# Side-chain replacements at a nanobody interface

The nanobody studied here covers a surface made largely of strands and loops on a gamma-butyrobetaine hydroxylase-like N-terminal domain-containing protein. This surface joins the first residues of the target chain to a later pair of strands and the turn between them. All structures and effects on binding described here come from computation rather than experiment.

Target sequence: MSDAPANIRALQSEQILELTWENQAAVRIPYKHLRGECPCASCRNEWTGELILDPSTIRPDLKLEGMEPIGNYAIRLGWNDGHSSGLYTWETLERLALPFRG

Starting nanobody: QVQLQESGGGLVQPGGSLRLSCAASGFTVYDSHMSWVRQAPGEGREWVSSIEPRRGTLYYADSVKGRFTIARDNVKNTLYLLMDSLKSDDTAVYYCARLELLNPYEMRMYWGQGTQVTVSS

Structure prediction before any mutation:
């Protein structure tokens, strides 16, 4: 049900993923928030939504190593802690962006 | 200049068929992440189908699986959506979309003006 952003830009020195949906101001999501909300089965129970990941283990020098489009409905985010199994649908990104909208 | 122009929409009865076209210029469809999205009145845009660059792996939303077919014609640089067994729920403006990877840290989405599909008796 959710649109793809018109633009996605990783701001590595600021540890921020910037997303811009059409006709809306850009929103900036911290890497720590994205990593902490990773939807994969290692980080979150897919049936209950319960967080498995311990947020205190997220390294403070987190970097995004890559973004890979998956079928134009999601992106895979790869992190410098070796974790790359998170598929973030456009719906998930829009939901995660809500707390950071001005 | 990247351009996407959709065509082929119209009024059709339930159970009918329609073929949408998306003529592309300024880039090569074969080398691009291409998709169809739709927007029903009063709703947000909904992803419908995608085709990956080169290998052409196909993806479909559950709501259209088995009824819609995405295809491309690399000679004409055109993306198609073949729609069969149309239902009233398929009524929407259909957009052709391209996802461009500008570099490892930046992605940009392009889409056209859309073409209206109306399914009614």
């Amino acid at each position: 049900m959710s649109d793809a952003p018109a633009n996605i830009r990783a701001l590595q020195s600021e540890q921020i993923l910037e997303l811009t949906w059409e006709n809306q101001a850009a929103v900036r999501i911290p890497y720590k928030h994205l990593r902490g909300e990773c939807p994969c089965a290692s980080c979150r129970n897919e049936w209950t939504g319960e967080l498995i990941l311990d947020p205190s283990t997220i390294r403070p020098d987190l970097k995004l190593e890559g973004m890979e489009p998956i079928g134009n409905y999601a992106i895979r985010l790869g992190w410098n802690d070796g974790h790359s199994s998170g598929l973030y649908t456009w719906e998930t990104l829009e939901r995660l962006a809500l707390p950071f909208r001005g | 200049q990247v351009q996407l122009q959709e065509s082929g929409g119209g009024l059709v009865q339930p159970g009918g068929s329609l073929r949408l076209s998306c003529a592309a210029s300024g880039f090569t469809v074969y080398d691009s992440h291409m998709s169809w999205v739709r927007q029903a009145p009063g709703e947000g845009r909904e992803w419908v189908s995608s085709i990956e660059p080169r290998r052409g792996t196909l993806y479909y939303a559950d709501s259209v699986k088995g009824r819609f077919t995405i295809a491309r014609d690399n000679v004409k640089n055109t993306l198609y959506l073949l729609m069969d067994s149309l239902k009233s729920d398929d009524t929407a403006v259909y957009y052709c979309a391209r996802l461009e990877l500008l570099n490892p840290y930046e992605m940009r989405m392009y889409w056209g003006q859309g073409t209206q599909v109306t399914v009614s008796s």

Numbering is sequential along each chain, not by an antibody scheme. Initially, the binder's CDR3 pairs backbone to backbone with target Ala6, Ile8 and Ala10, while CDR1, CDR2 and framework Trp47 meet the target between Pro69 and Tyr73. Each mutant is made from, and compared with, the best design so far, called the working design.

## Ser35Pro

Under Ser35Pro, the interface is predicted to weaken. In CDR1, Ser35 rests against target Asn72 and hydrogen-bonds to it. Proline removes the hydroxyl and constrains the backbone, either of which could matter, but the mutant cannot be placed reliably on the target.

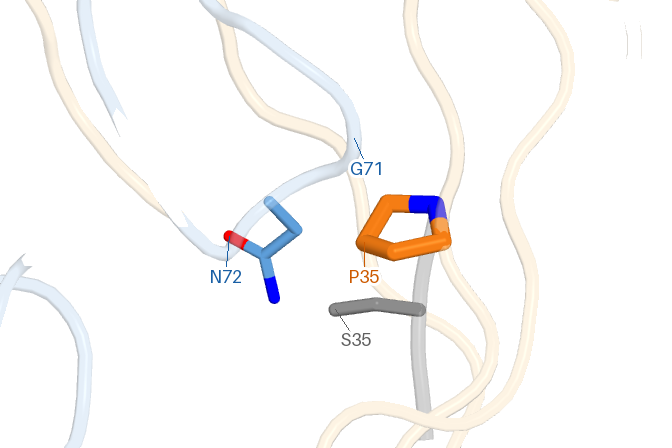
Ser35Pro near target Gly71 and Asn72, with the old side chain gray, the new one orange and target residues blue. Throughout, dashed lines are the polar contacts of just the one model drawn; only those that persist from model to model count as bonds in the text.

## Met34Tyr

The computed verdict on Met34Tyr is reduced binding. This CDR1 methionine has no persistent target contact, and the mutant's binding geometry is uncertain. The position usually faces a nanobody's core, so a bulky ring may disturb the fold.

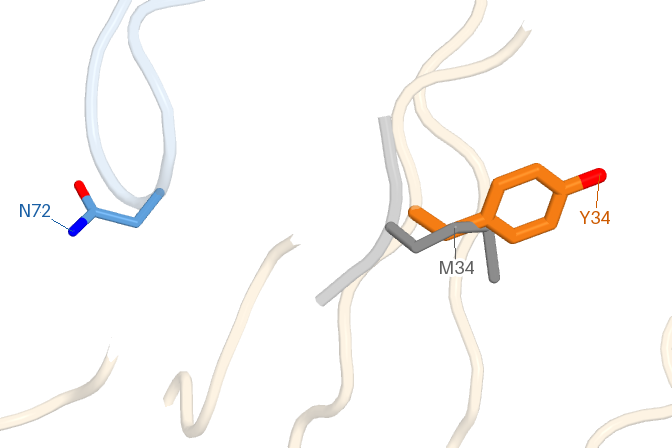
Met34Tyr, shown with target Asn72.

## Leu99Met

Leu99Met is probably neutral for predicted binding. Both CDR3 side chains lie against target Pro69, Asn72 and Trp90, suggesting that similarly sized nonpolar groups serve alike here. Leucine stays.

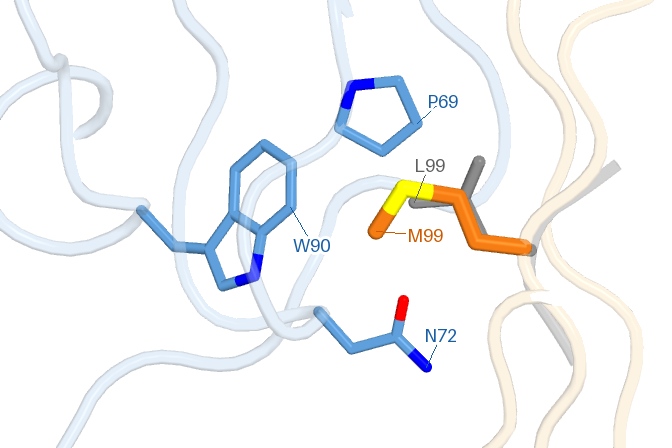
Leu99Met beside target Pro69, Asn72 and Trp90.

## Ser35Trp

Compared with the working design, the Ser35Trp mutant shows a large loss of predicted affinity. No dependable model of the complex emerges. An indole ring is plausibly too big for the space where serine meets target Asn72.

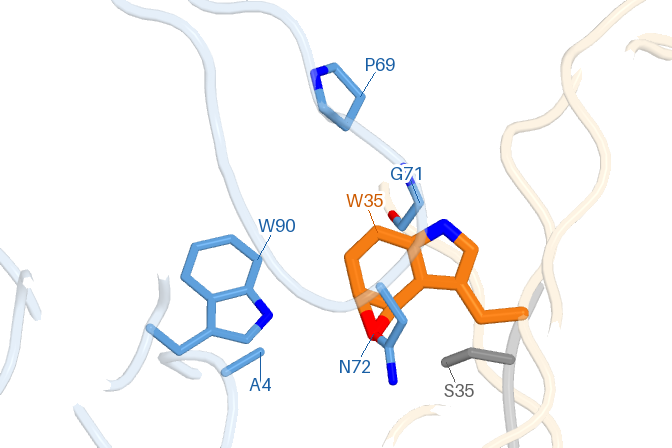
Ser35Trp with target Pro69, Gly71, Asn72 and Trp90.

## Pro104Ser and Met109Leu

Carrying Pro104Ser and Met109Leu, the modelled complex appears less stable. In CDR3, Pro104 only grazes target Met67, while Met109 contacts target Ala6 and pairs with its backbone. Serine may loosen the loop, or branched leucine may fit poorly, but the new contacts are uncertain and the effects inseparable.

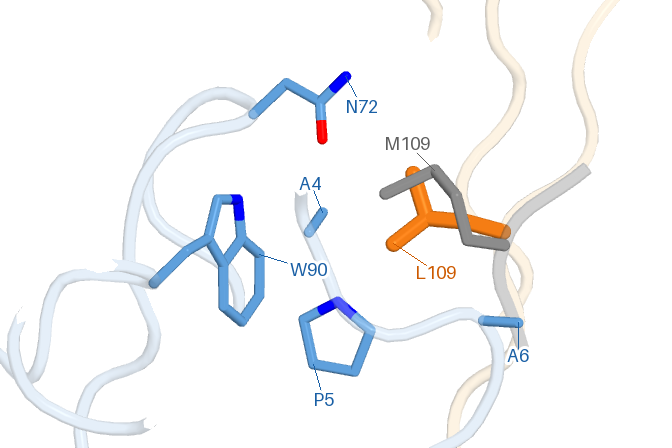
Met109Leu near target Ala4, Pro5, Ala6 and Asn72.

## Ser35Thr and Ser50Arg

Ser35Thr with Ser50Arg is a predicted regression from the working design. Ser35 originally hydrogen-bonds to target Asn72, and CDR2 Ser50 to the backbone of target Gly71. Either larger side chain could crowd this turn, although no trustworthy structure is available to show it.

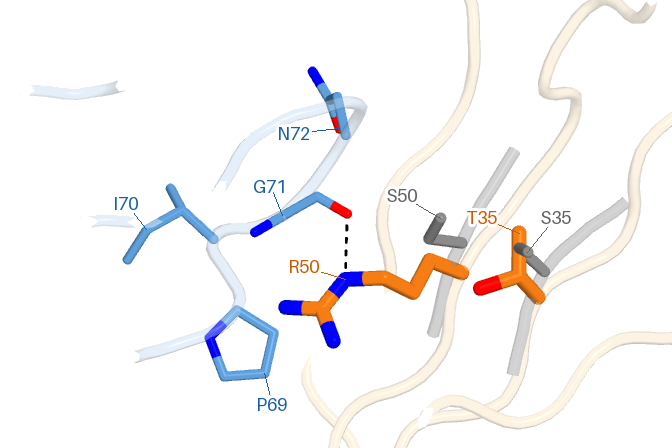
Ser35Thr and Ser50Arg around target Pro69, Ile70, Gly71 and Asn72.

## Met107Leu

Under Met107Leu, the interface is expected to become neither stronger nor weaker. Leucine preserves this CDR3 position's backbone bond to target Ile8 and its packing against Ile8, Met67 and Pro69, but no longer reaches Ile75. A new hydrogen bond from binder Glu106 to target Asn7 may compensate. Methionine is retained.

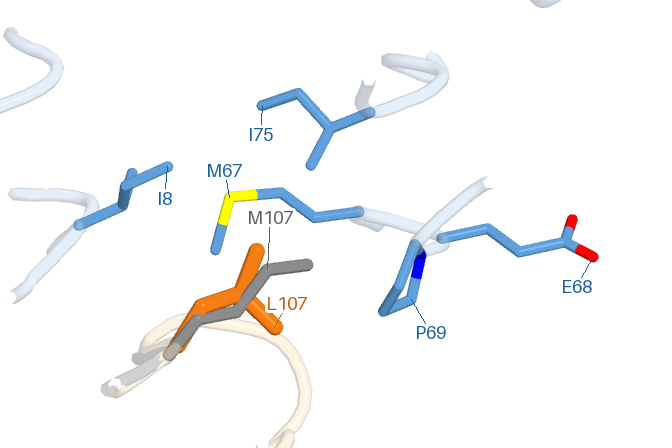
Met107Leu among target Ile8, Met67, Pro69 and Ile75.

## Ala97Gln

For Ala97Gln, the computed verdict is unchanged binding. Alanine, at the base of CDR3, scarcely reaches target Asn72, whereas glutamine hydrogen-bonds to it. The bond may only repay the cost of stripping water from the amide, and the replacement is not kept.

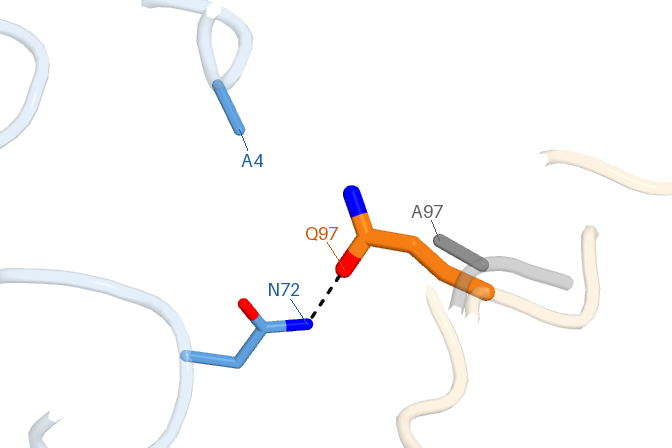
Ala97Gln with target Ala4 and Asn72.

## Ser35Ile

Ser35Ile probably makes a worse binder, by prediction, and leaves the bound arrangement unresolved. Isoleucine is larger, branched and unable to reproduce serine's hydrogen bond to target Asn72. Together with the earlier mutants, this suggests a tight site suited to a small residue.

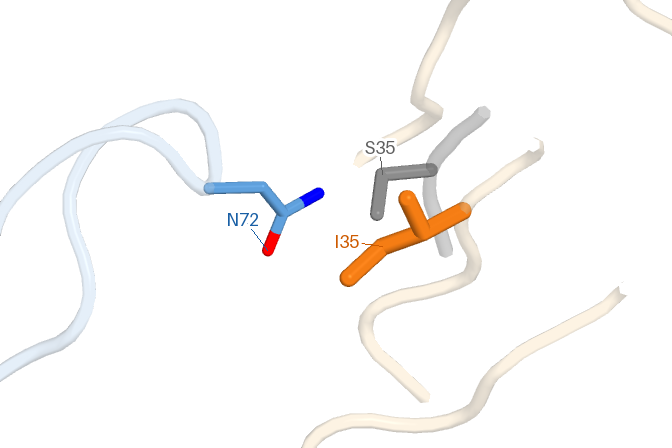
Ser35Ile beside target Asn72.

## Tyr105Glu and Glu106Asp

Relative to the working design, the binder carrying Tyr105Glu and Glu106Asp shows a large drop in predicted affinity. In CDR3, Tyr105 pairs with the backbone of target Ala10 and lies against Ala10 and Gln12, while Glu106 leans on target Arg9. The mutant has no convincing placement. Exchanging a ring for a charge, shortening its neighbour, or both could be responsible.

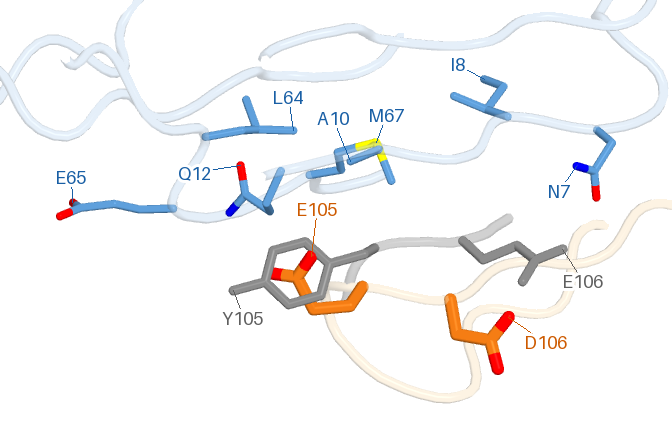
Tyr105Glu and Glu106Asp laid onto the earlier design's pose, near target Asn7, Ala10, Gln12 and Glu65.

## His33Asn and Met107Leu

With His33Asn and Met107Leu, the modelled complex appears as stable as the working design. In CDR1, histidine's packing against target Pro69 gives way to glancing contacts with Pro69 and Asn72. Leu107 behaves as it did alone, so the histidine ring seems dispensable in this setting. Neither replacement is adopted.

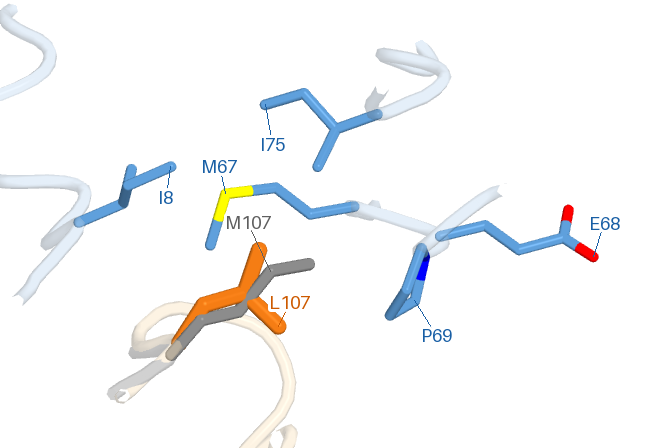
Met107Leu in the double mutant, with target Ile8, Met67, Pro69 and Ile75.

## Arg108Pro

Arg108Pro is a large predicted step backward. Arg108 hydrogen-bonds to target Asn7 from between two CDR3 residues that pair with the target backbone. Proline removes that side-chain bond and probably distorts the strand, though the resulting geometry is undetermined.

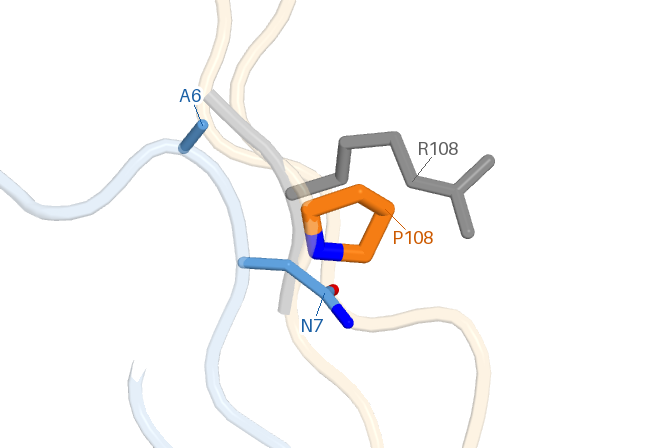
Arg108Pro opposite target Ala6 and Asn7.

## Arg108Leu

Under Arg108Leu, the interface is expected to weaken, and again no reliable complex results. Leucine suits a strand but cannot hydrogen-bond to target Asn7 through its side chain. The milder loss than with proline suggests that both polar contact and backbone shape matter.

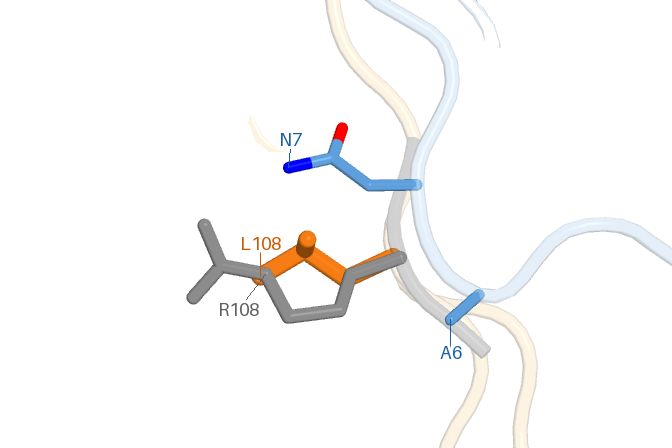
Arg108Leu opposite target Ala6 and Asn7.

## Met107Lys

The computed verdict on Met107Lys is greatly reduced binding. Methionine sits among nonpolar target residues Ile8, Met67, Pro69 and Ile75. Lysine's contacts cannot be established, but since leucine is tolerated, burial of a charge is the likely penalty.

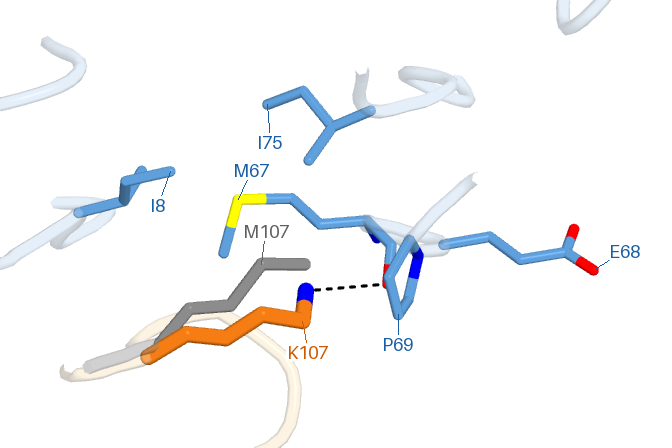
Met107Lys among target Ile8, Met67, Pro69 and Ile75.

## Tyr105Leu and Met109Gln

Tyr105Leu with Met109Gln probably makes a better binder, according to the prediction, and becomes the working design. Both positions preserve their backbone pairing. Leu105 still meets target Ala10 and Gln12 and adds nonpolar Leu64, while Gln109 adds hydrogen bonds to target Asp3 and the Ala4 backbone. Elsewhere, binder Val37 reaches target Asp3, and binder Glu52 bonds to the target's Gly71 backbone. Neither replacement can be credited alone.

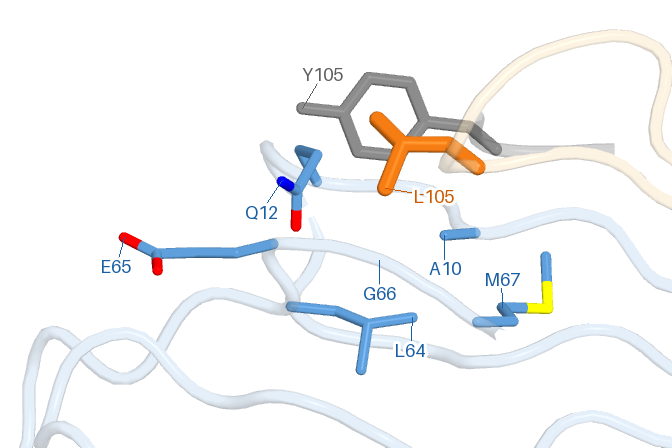
Tyr105Leu near target Ala10, Gln12 and Leu64.

## Leu105Ile and Arg108Lys

Against the new working design, the binder carrying Leu105Ile and Arg108Lys loses predicted affinity. Isoleucine keeps leucine's partners, but lysine merely brushes target Ala6 and Asn7, without arginine's hydrogen bond. Binder Glu52 also loses its bond to target Gly71. The contacts point toward the shorter lysine, although isoleucine's branching may contribute.

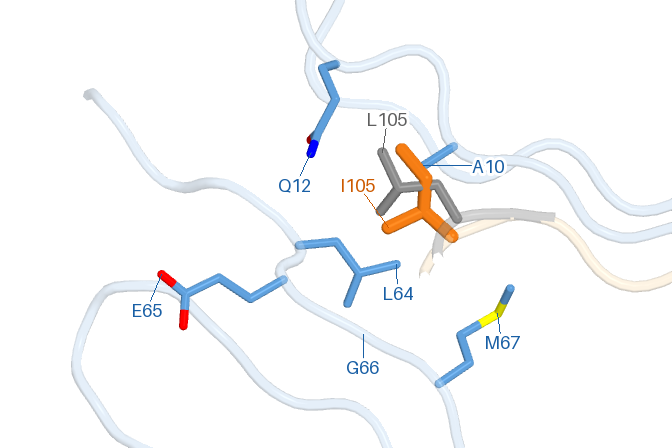
Leu105Ile near target Ala10, Gln12 and Leu64.

## Glu52Ile

Carrying Glu52Ile, the modelled complex appears less stable. The CDR2 glutamate touches target Gly71 and bonds to its backbone, whereas isoleucine finds no lasting partner. Binder His33, Trp47 and Leu101 gain packing, but Ser35 loses its bond to target Asn72, and binder Val37 and Tyr59 lose contacts. A nonpolar branch may be ill suited beside this turn.

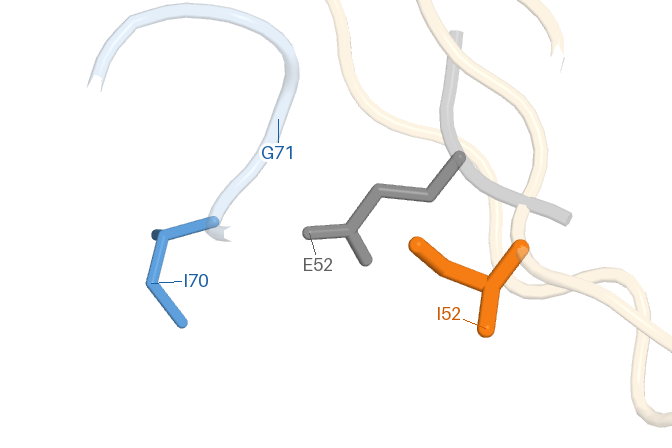
Glu52Ile with target Ile70 and Gly71.

## Tyr59Val

Tyr59Val is a predicted improvement and is carried forward. The CDR2 tyrosine lies against target Gly71 and Tyr73, while valine makes no sustained contact. Binder His33 and Trp47 now close on Gly71, with His33 bonding to its backbone. Removing the ring may let the turn settle differently. The gain comes despite the loss of the binder's Ser35 and Glu52 hydrogen bonds and of Val37's contact with target Asp3, so none of these seems essential.

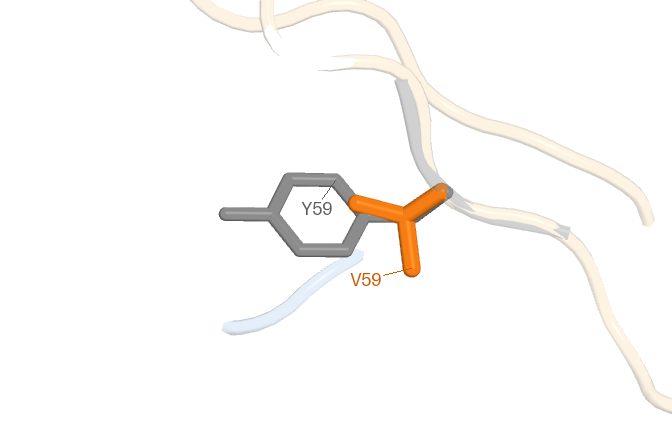
Tyr59Val with the old binder laid onto the new pose and no target residue near enough to draw.

## Leu99Gln

Under Leu99Gln, the interface is predicted to strengthen, and the replacement is kept. Glutamine rests against target Pro69 and Asn72 just as leucine does, while binder Met107 loses contact with target Met67. An amide may suit the partly polar surroundings, but the contacts do not explain the gain.

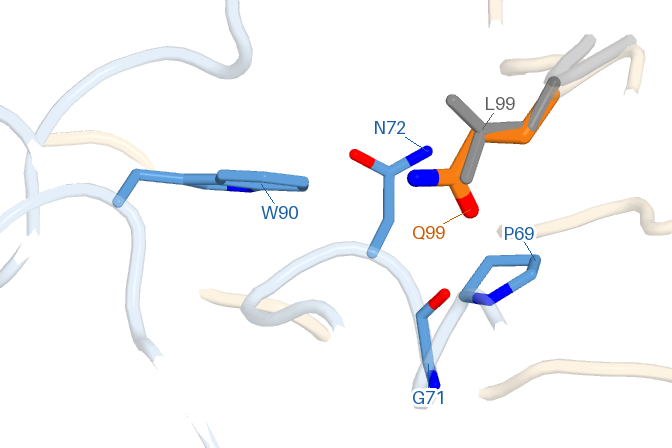
Leu99Gln with target Pro69, Gly71, Asn72 and Trp90.

## Tyr59Val, Leu99Gln, Tyr105Leu and Met109Gln together

The best design combines these four replacements. Its interface is modelled with confidence, and its predicted binding is far better than that of the starting nanobody.

Final nanobody: QVQLQESGGGLVQPGGSLRLSCAASGFTVYDSHMSWVRQAPGEGREWVSSIEPRRGTLVYADSVKGRFTIARDNVKNTLYLLMDSLKSDDTAVYYCARQELLNPLEMRQYWGQGTQVTVSS

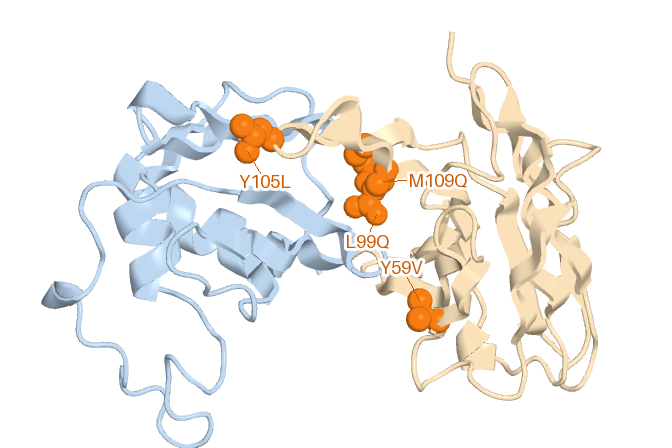
The whole final complex, with the target pale blue, the binder pale orange and side chains that differ from the start as orange spheres.

The predictions favor a binder whose CDR3 pairs with target Ala10, Ile8 and Ala6 through the backbones of positions 105, 107 and 109. Position 107 suits methionine or leucine against the target's nonpolar patch around Ile8 and Pro69, and position 108 suits arginine, which reaches target Asn7. Leucine at 105 and glutamine at 109 are favored as a pair. In the final model the former touches target Leu64, and the latter's side chain bonds to target Asn72 instead of its earlier partners.

Around the target's Gly71 and Asn72, the predictions favor a small serine at binder position 35, glutamine at 99 and valine over tyrosine at 59, with His33 and Trp47 lying against the turn. Glutamate is preferred to isoleucine at 52, although it ends up near the like charge of target Glu68. They argue against proline or bulk at 35, tyrosine at 34, lysine at 107, proline or leucine at 108, and the combination of glutamate at 105 with aspartate at 106.